Editing a minibinder against ribosomal-protein-alanine N-acetyltransferase

The target was a ribosomal-protein-alanine N-acetyltransferase from Desulfobacterales, and the binder was an 80-residue miniprotein.

Target sequence: MESWRIMPITEEDIDQIIEIENDLFQKPWSRTSCLHELTCEGSYNFGIAFTDPDRPSQFIAYIFFRIIMDEMHLFRIGVAQKWQKKGFATYLFQQSIQIASEKGADTVYLEVRASNTPAISLYHKLGFRLIGKRPRYYPETNEDALVLMKQIDLTFSQSSAQIMPGQS

Starting binder: MELTLTEQEEREYRRLKREAEEAFRRNPDLPSADYDVRLDDGRYRLEVFRLRSPDGRPPHHMARLFPYDFEDRDPEDIAV

Backbone model:
């Protein structure tokens, strides 16, 4: 019986996260950046992983975000290539927004490459809208970052139905 | 790790964001403004960014806190 769950990322998981990063990104996060984010105040770091008491967890996806006051800031989402386009990023992000909402956040901000059409499409479906851009934010491609924002409705509990990932 | 601001720290955070907004009005070429911030658990740098409006709407400002001794962080991105 194989199952996955959301779990916190720890230092022991970083090498696996870095392997996924190297497979996914032209500019992967360094080990130093990952370690710093795990220890930074206000930072939250979760993954989706298959778990087995007798073996190390095998990660499917991960997210890094921060909460300060009433704002959630998404920094990174990665989904291992073979698990992409199965709803894992959406599920993990929605669960993370719920956590931020429970901690008093009412707004979510993120940056995304102008060329990253799949991510932009995902964010639009989640109710994000474009509020501006940061010129030439990505040094390796000299691309702008689009800055998207979503308002979280703090007057309602999580009443929306959630679609479980892995349903294809 | 949860970051909770005192009432005084929250007021200072909001004051600095307003100060940055005034600086942006005075200097249309200024892309960001940085401030040193002391919180209970250490020193931070507050960076307030001026976002370029996509369609002529009023500009939006975004703020982020970084630990003072934080090295340059790799850019934010996503792969789905």
């Amino acid at each position: 019986m194989e199952s996955w769950r959301i779990m916190p990322i720890t230092e022991e998981d970083i090498d696996q996260i870095i392997e996924i990063e190297n497979d996914l990104f032209q500019k992967p996060w360094s080990r130093t950046s990952c370690l710093h984010e795990l220890t930074c105040e206000g930072s939250y770091n979760f993954g989706i992983a298959f778990t087995d008491p007798d073996r190390p967890s095998q990660f499917i996806a991960y997210i890094f975000f921060r909460i300060i006051m009433d704002e959630m800031h998404l920094f990174r989402i990665g989904v291992a290539q073979k698990w992409q386009k199965k709803g894992f990023a959406t599920y993990l992000f929605q669960q993370s927004i719920q956590i931020a909402s429970e901690k008093g956040a009412d707004t979510v901000y993120l940056e995304v490459r102008a060329s990253n059409t799949p991510a932009i499409s995902l964010y639009h479906k989640l109710g994000f809208r474009l509020i501006g851009k940061r010129p030439r934010y990505y040094p390796e491609t000299n691309e702008d970052a689009l800055v998207l924002m979503k308002q979280i409705d703090l007057t309602f509990s999580q009443s929306s139905a959630q679609i479980m990932p892995g349903q294809s | 790790m949860e970051l909770t601001l005192t009432e005084q720290e929250e007021r200072e955070y909001r004051r600095l964001k307003r100060e940055a907004e005034e600086a942006f009005r005075r200097n249309p070429d200024l892309p960001s403004a940085d401030y040193d911030v002391r919180l209970d658990d250490g020193r931070y740098r507050l960076e307030v960014f001026r976002l370029r409006s996509p369609d002529g709407r009023p500009p939006h400002h975004m703020a982020r806190l970084f630990p003072y001794d934080f090295e340059d962080r790799d850019p934010e991105d996503i792969a789905v």

The site stretched from target Ile68 and Met69, beside the binder's helix, across the strands bearing Tyr109 and Arg134, to a groove lined by Phe25, Phe75 and Tyr123 that held the binder's C-terminal tail. All structures and binding outcomes here were predicted by computation, not measured. Each mutant was made from, and compared with, the best design up to that point, called the template.

1. The first mutant had lysine in place of Asp74 and alanine in place of Asp77. Asp74 had formed a salt bridge with target Lys27, and Asp77 another with target Arg113. The predicted effect on binding was an improvement, and this mutant became the template. Lys74 lay against target Tyr137 and Pro139, while Ala77 settled against target Leu110 and Tyr123 and paired backbones with Glu111. A small nonpolar side chain probably suited that recess better than a carboxylate, though either edit could have supplied the gain.

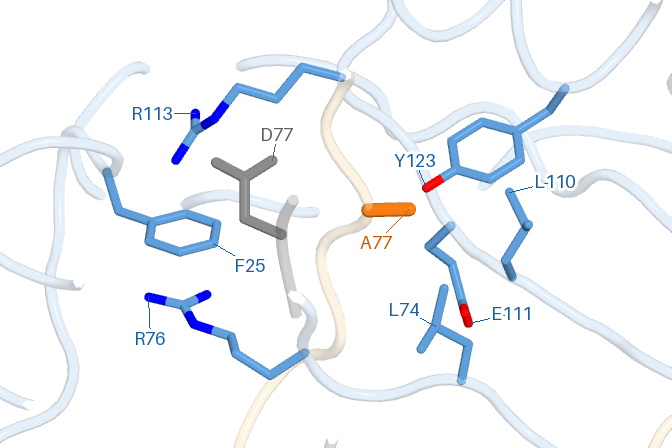
Alanine (orange) in place of Asp77 (gray), with target residues in blue, including Leu110, Glu111, Arg113 and Tyr123. Here and below, any dashes link polar atoms that lie close in one sampled model; the text counts only contacts that most of the models share.

2. Next came isoleucine in place of Pro54, tyrosine in place of Arg64 and asparagine in place of Ile78. On the target, the proline had touched Leu130, the arginine had paired with Glu111 close to Arg134, and the isoleucine had met Leu24 and Phe25. Modelled binding rose, and all three edits were carried forward. Ile54 extended to target Gly132 and Lys133, Tyr64 hydrogen-bonded to target Glu111, and Asn78 bonded to target Asn116 and the Leu24 backbone. Broader packing, relief of repulsion from Arg134 and new hydrogen bonds may each have helped.

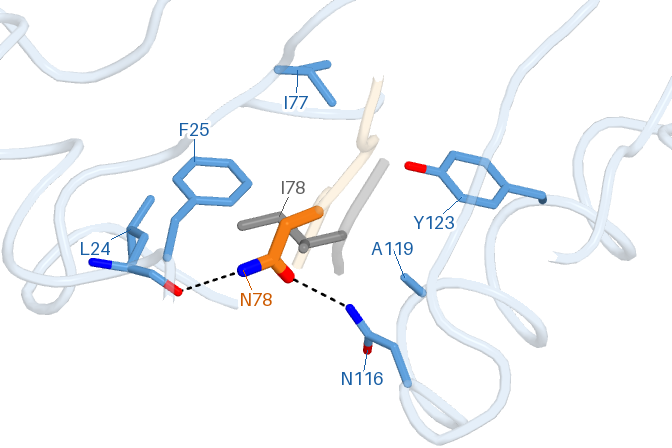
Asparagine in place of Ile78, shown with target Leu24, Phe25, Ile77 and Asn116.

3. This mutant carried phenylalanine in place of Tyr13, glutamate in place of His60 and lysine in place of Arg73. Tyr13 had rested on target Ile68 and Met69, His60 on target Ile131, and Arg73 on target Trp29, Ser33 and Glu37. Applied to the template, the edits strongly disfavored predicted binding. Phe13 kept its partners and Lys73 preserved a salt bridge to target Glu37, but Glu60 made no lasting contact and the binder shifted. A charged side chain may have been a poor neighbor for the target's nonpolar Ile131.

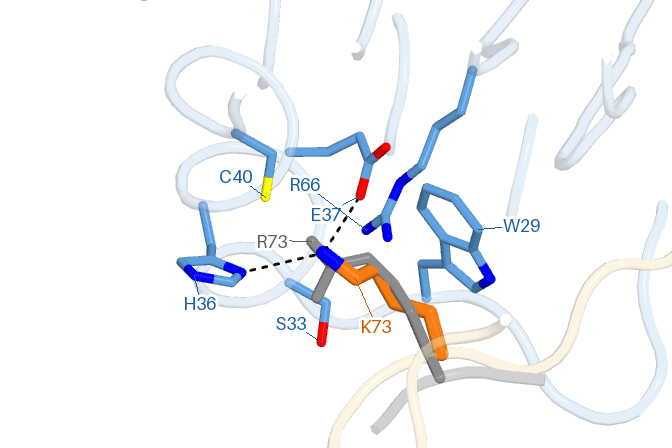
Lysine in place of Arg73, shown with target Trp29, Ser33, His36 and Glu37.

4. The edits were arginine in place of Ala63, glutamine in place of Glu76 and leucine in place of Ala77. Ala63 had only grazed target His73, Glu76 had bridged target Arg76 and Arg113, and Ala77 had nestled among target Leu74, Leu110 and Tyr123. With these in place, the binder was predicted to fall far short of the template. No reliable bound arrangement emerged, so new contacts could not be read. Lost charge pairing at position 76 and crowding at position 77 were plausible causes.

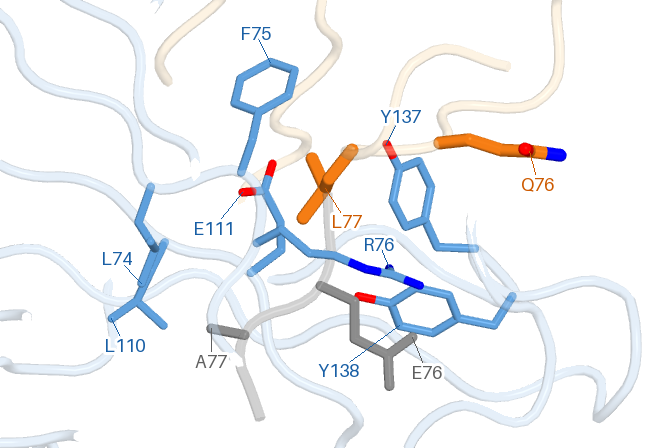
Leucine in place of Ala77 and glutamine in place of Glu76, overlaid on the template's pose beside target Leu74, Arg76 and Leu110.

5. This mutant combined aspartate in place of Glu47, leucine in place of Phe70 and valine in place of Ala79. Glu47 had paired with target Arg134, Phe70 had touched target His36, and Ala79 had met target Ile77 and Tyr123. The computed verdict was strongly destabilizing for binding. Asp47 kept the salt bridge and Leu70 moved to target Phe75. Val79 added target Ala89, Ala119 and Leu122 but lost a backbone hydrogen bond to Tyr123. The extra contacts may have reflected crowding by the branched side chain.

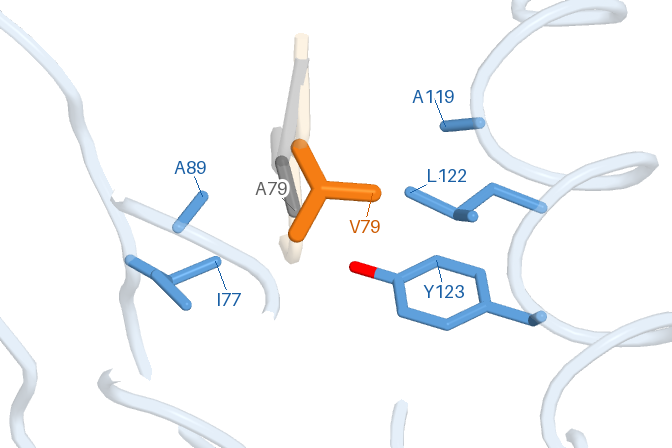
Valine in place of Ala79, shown with target Ile77, Ala89, Ala119, Leu122 and Tyr123.

6. The binder's helix received phenylalanine in place of Glu10 and tryptophan in place of Arg14. Both original residues had leaned on target Met69. The pair was predicted to weaken binding greatly. Both rings still reached Met69, but binder Met1 lost its backbone hydrogen bonds to target Gly42 and Ser43. Aromatic rings often pack well against methionine, yet here their bulk may have unseated the binder's N-terminus.

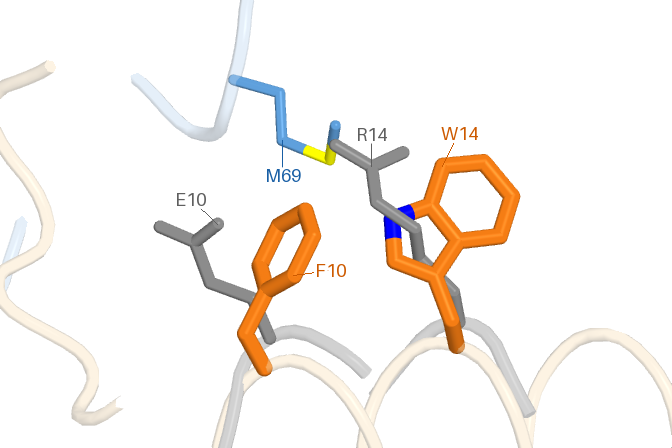
Phenylalanine in place of Glu10 and tryptophan in place of Arg14 beside target Met69, with the template overlaid on the mutant's pose.

7. Aspartate in place of Glu47 was now paired with asparagine in place of Arg73. The original residues had formed salt bridges with target Arg134 and Glu37, respectively. Judged against the template, the effect on predicted binding was a large reduction. Asp47 held its bridge, Asn73 hydrogen-bonded to target Glu37, and binder Leu51, His60 and Tyr64 each lost some packing. The shorter aspartate may have disturbed the binder's sheet in reaching its partner, but that edit was never tested alone.

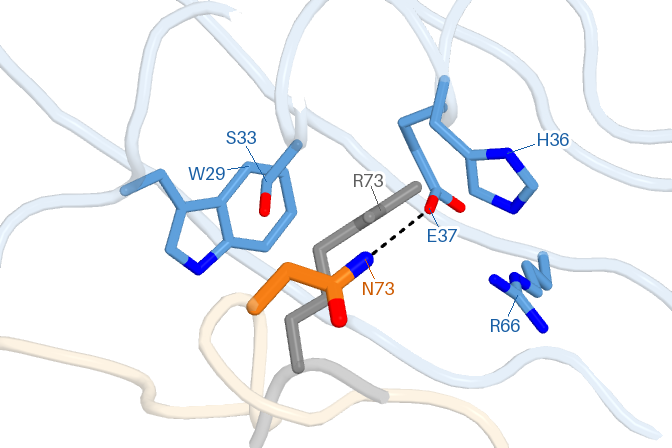
Asparagine in place of Arg73, shown with target Trp29, Ser33 and Glu37.

8. This mutant had phenylalanine in place of Tyr13 and aspartate in place of Glu76. Tyr13 had covered target Ile68 and Met69, while Glu76 had reached both target Arg76 and Arg113. Modelled binding dropped sharply. Phe13 kept only Met69, and Asp76 kept the salt bridge to Arg113 but not to Arg76. Aspartate carries the same charge on a chain one carbon shorter, which probably left it unable to serve both arginines.

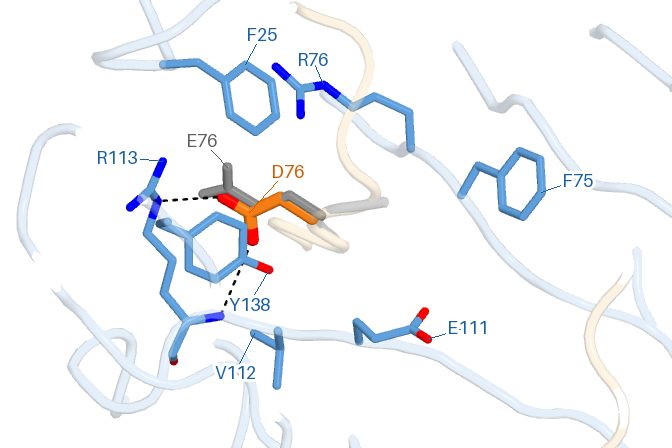
Aspartate in place of Glu76, shown with target Phe25, Arg76, Arg113 and Tyr138.

9. The tail received valine in place of Arg73 and tyrosine in place of Glu76. Arg73 had bonded to target Ser33 and Glu37, and Glu76 to target Arg76 and Arg113. Applied to the template, the edits heavily disfavored computed binding. The binder could not be placed on the target with confidence. A bulky neutral ring at position 76 presumably made a poor substitute for an acid between two positive charges.

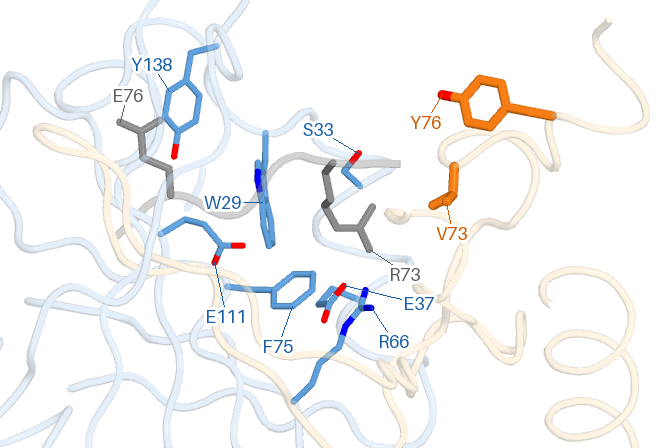
Tyrosine in place of Glu76 and valine in place of Arg73, overlaid on the template's pose near target Trp29, Glu37, Phe75 and Tyr138.

10. The next edits were phenylalanine in place of Arg73 and tyrosine in place of Ala79. Arg73 had lain along target Trp29, Ser33 and Glu37, and Ala79 against target Ile77 and Tyr123. In the prediction, this binder appeared to underperform the template by a wide margin. Phe73 met target Trp29 and Phe75, while Tyr79 left the alanine's partners for target Pro118 and Ala119. As with valine, the backbone bond to target Tyr123 disappeared, suggesting little spare room at position 79.

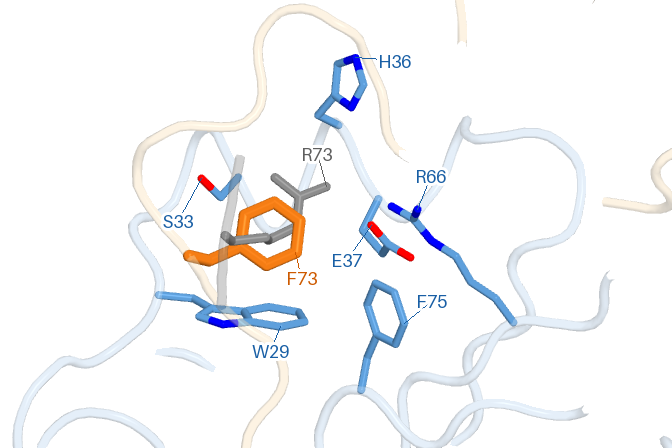
Phenylalanine in place of Arg73, shown with target Trp29, Ser33, Glu37 and Phe75.

11. This mutant carried arginine in place of Met1 and proline in place of Arg73. Met1 had touched target Glu41 and paired backbones with Gly42 and Ser43, while Arg73 had engaged target Trp29, Ser33 and Glu37. The computed verdict was stabilizing for binding, and the mutant became the template. Arg1 hydrogen-bonded to the target backbone at Leu38 and Ser43. Pro73 stayed against target Trp29 and Ser33, and binder Phe70 gained target Thr32 and Ser33. The salt bridge to Glu37 therefore seemed dispensable, making its loss a weak explanation for earlier setbacks. Proline may have stiffened the loop in a useful shape, although Arg1 could equally have supplied the gain.

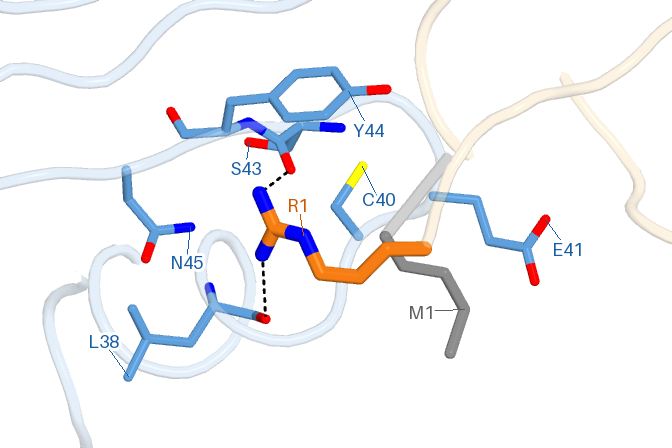
Arginine in place of Met1, shown with target Leu38, Glu41 and Ser43.

12. The binder's sheet received aspartate in place of Phe49 and leucine in place of Met62. Phe49 had lain against target Arg134, and Met62 against target Tyr109 and Val147. These edits were predicted to weaken binding severely. Asp49 formed a salt bridge with Arg134, but binder Glu47 lost its own, and Leu62 no longer reached Val147. The mutant apparently traded one ion pair for another while giving up nonpolar packing.

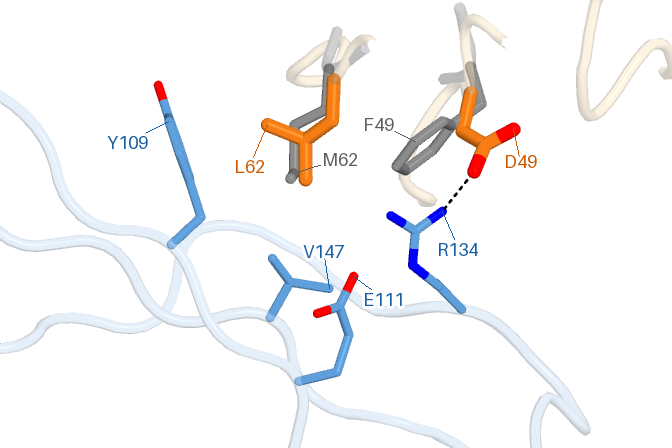
Leucine in place of Met62 and aspartate in place of Phe49, shown with target Tyr109, Arg134 and Val147.

13. This mutant had lysine in place of Gly42, tyrosine in place of Phe70 and lysine in place of Pro75. Binder Gly42 had lacked a consistent partner, Phe70 had touched target Thr32, Ser33 and His36, and Pro75 had sat among target Phe75, Glu111 and Tyr137. The predicted effect on binding was a reduction. The binder shifted, with Lys42 pairing with target Glu41 and Tyr70 bonding to target Glu37, while Lys75 retained only Tyr137. The new polar contacts probably failed to repay the packing lost at positions 70 and 75.

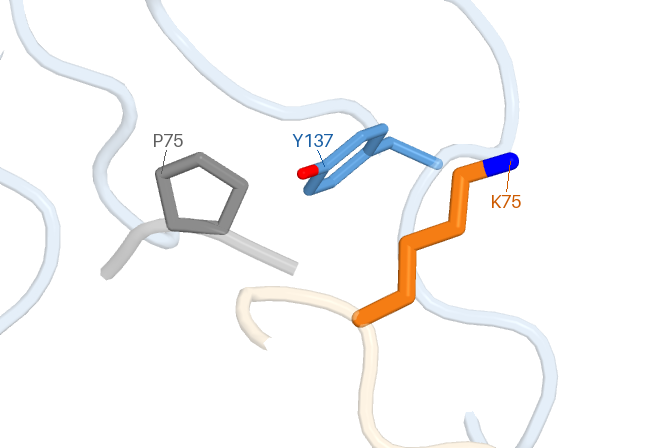
Lysine in place of Pro75 beside target Tyr137, with the template overlaid on the mutant's pose.

14. Arginine in place of Lys17 was combined with lysine in place of Pro75. Lys17 had paired with target Glu71, and Pro75 had contacted target Phe75, Glu111 and Tyr137. Modelled binding dropped. Arg17 preserved the salt bridge, and Lys75 kept the proline's neighbors but brought a positive charge near target Arg134. That repulsion may have mattered here, while loss of proline's rigidity could account for both mutants bearing Lys75.

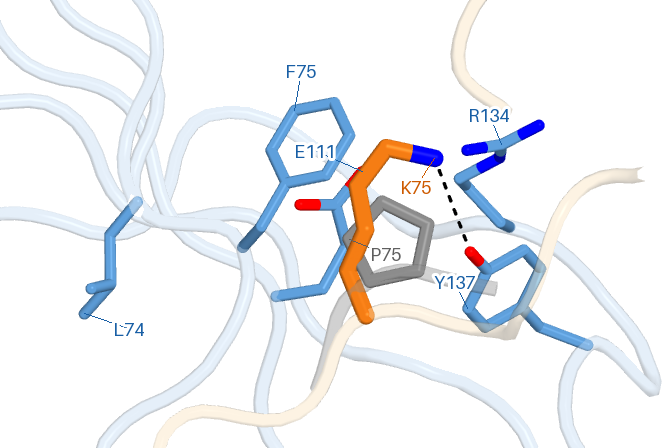
Lysine in place of Pro75, shown with target Phe75, Glu111, Arg134 and Tyr137.

15. This mutant carried valine in place of Lys17, glutamine in place of Ile54 and phenylalanine in place of Met62. Lys17 had bridged to target Glu71, Ile54 had covered target Leu130, Gly132 and Lys133, and Met62 had met target Tyr109 and Val147. Together the edits strongly disfavored predicted binding. Phe62 added target His73, but neither Val17 nor Gln54 stayed in touch with the target. Losing a salt bridge and a nonpolar anchor likely outweighed anything the ring offered.

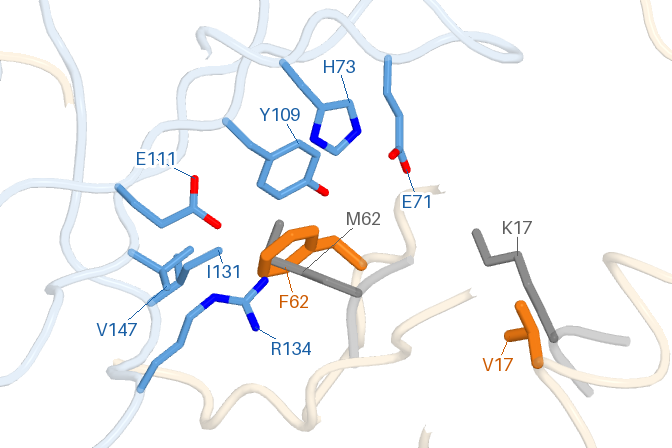
Phenylalanine in place of Met62 and valine in place of Lys17, shown with target Glu71, His73, Tyr109 and Val147.

The best design overall was mutant 11, which had a confidently modelled interface and was predicted to bind far better than the starting binder. It had accumulated Arg1, Ile54, Tyr64, Pro73, Lys74, Ala77 and Asn78.

Final binder: RELTLTEQEEREYRRLKREAEEAFRRNPDLPSADYDVRLDDGRYRLEVFRLRSIDGRPPHHMAYLFPYDFEDPKPEANAV

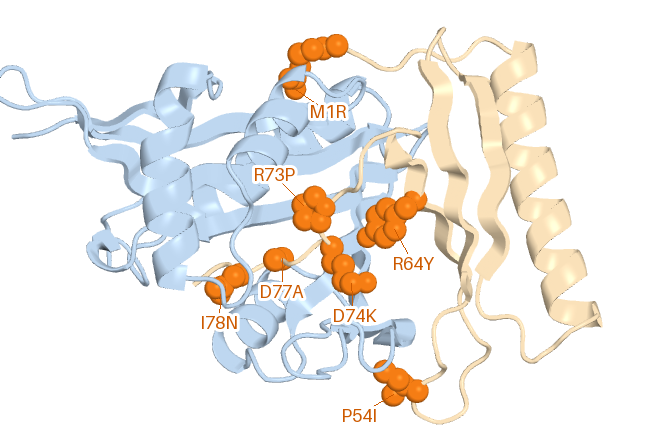
The whole final complex, with the target in pale blue, the binder in pale orange and side chains that differ from the start as orange spheres.

Because edits always came in groups, the preferences at single positions remained inferences. In the binder's tail, the predictions favored a full-length glutamate at 76 to reach target Arg76 and Arg113, small alanines at 77 and 79 beside target Tyr123, and a hydrogen-bonding asparagine at 78. Leading into that stretch, they favored phenylalanine at 70 and prolines at 73 and 75, flanking a lysine.

In and around the binder's sheet, they favored glutamate at 47 facing target Arg134, nonpolar packing from Phe49, Ile54 and Met62, and a neutral hydrogen-bond donor, tyrosine, at 64. Toward the N-terminus, the favored design had Arg1 bonded to the target backbone, Tyr13 on target Ile68 and Met69, and Lys17 paired with target Glu71.

The predictions ran against larger side chains at binder positions 77 and 79, a shortened or neutral residue at 76, a shortened acid at 47, lysine at 75, acids at 49 and 60, and bulky aromatics at 10 and 14. Added contacts tended not to help when they cost the tail its close fit or the sheet its packing.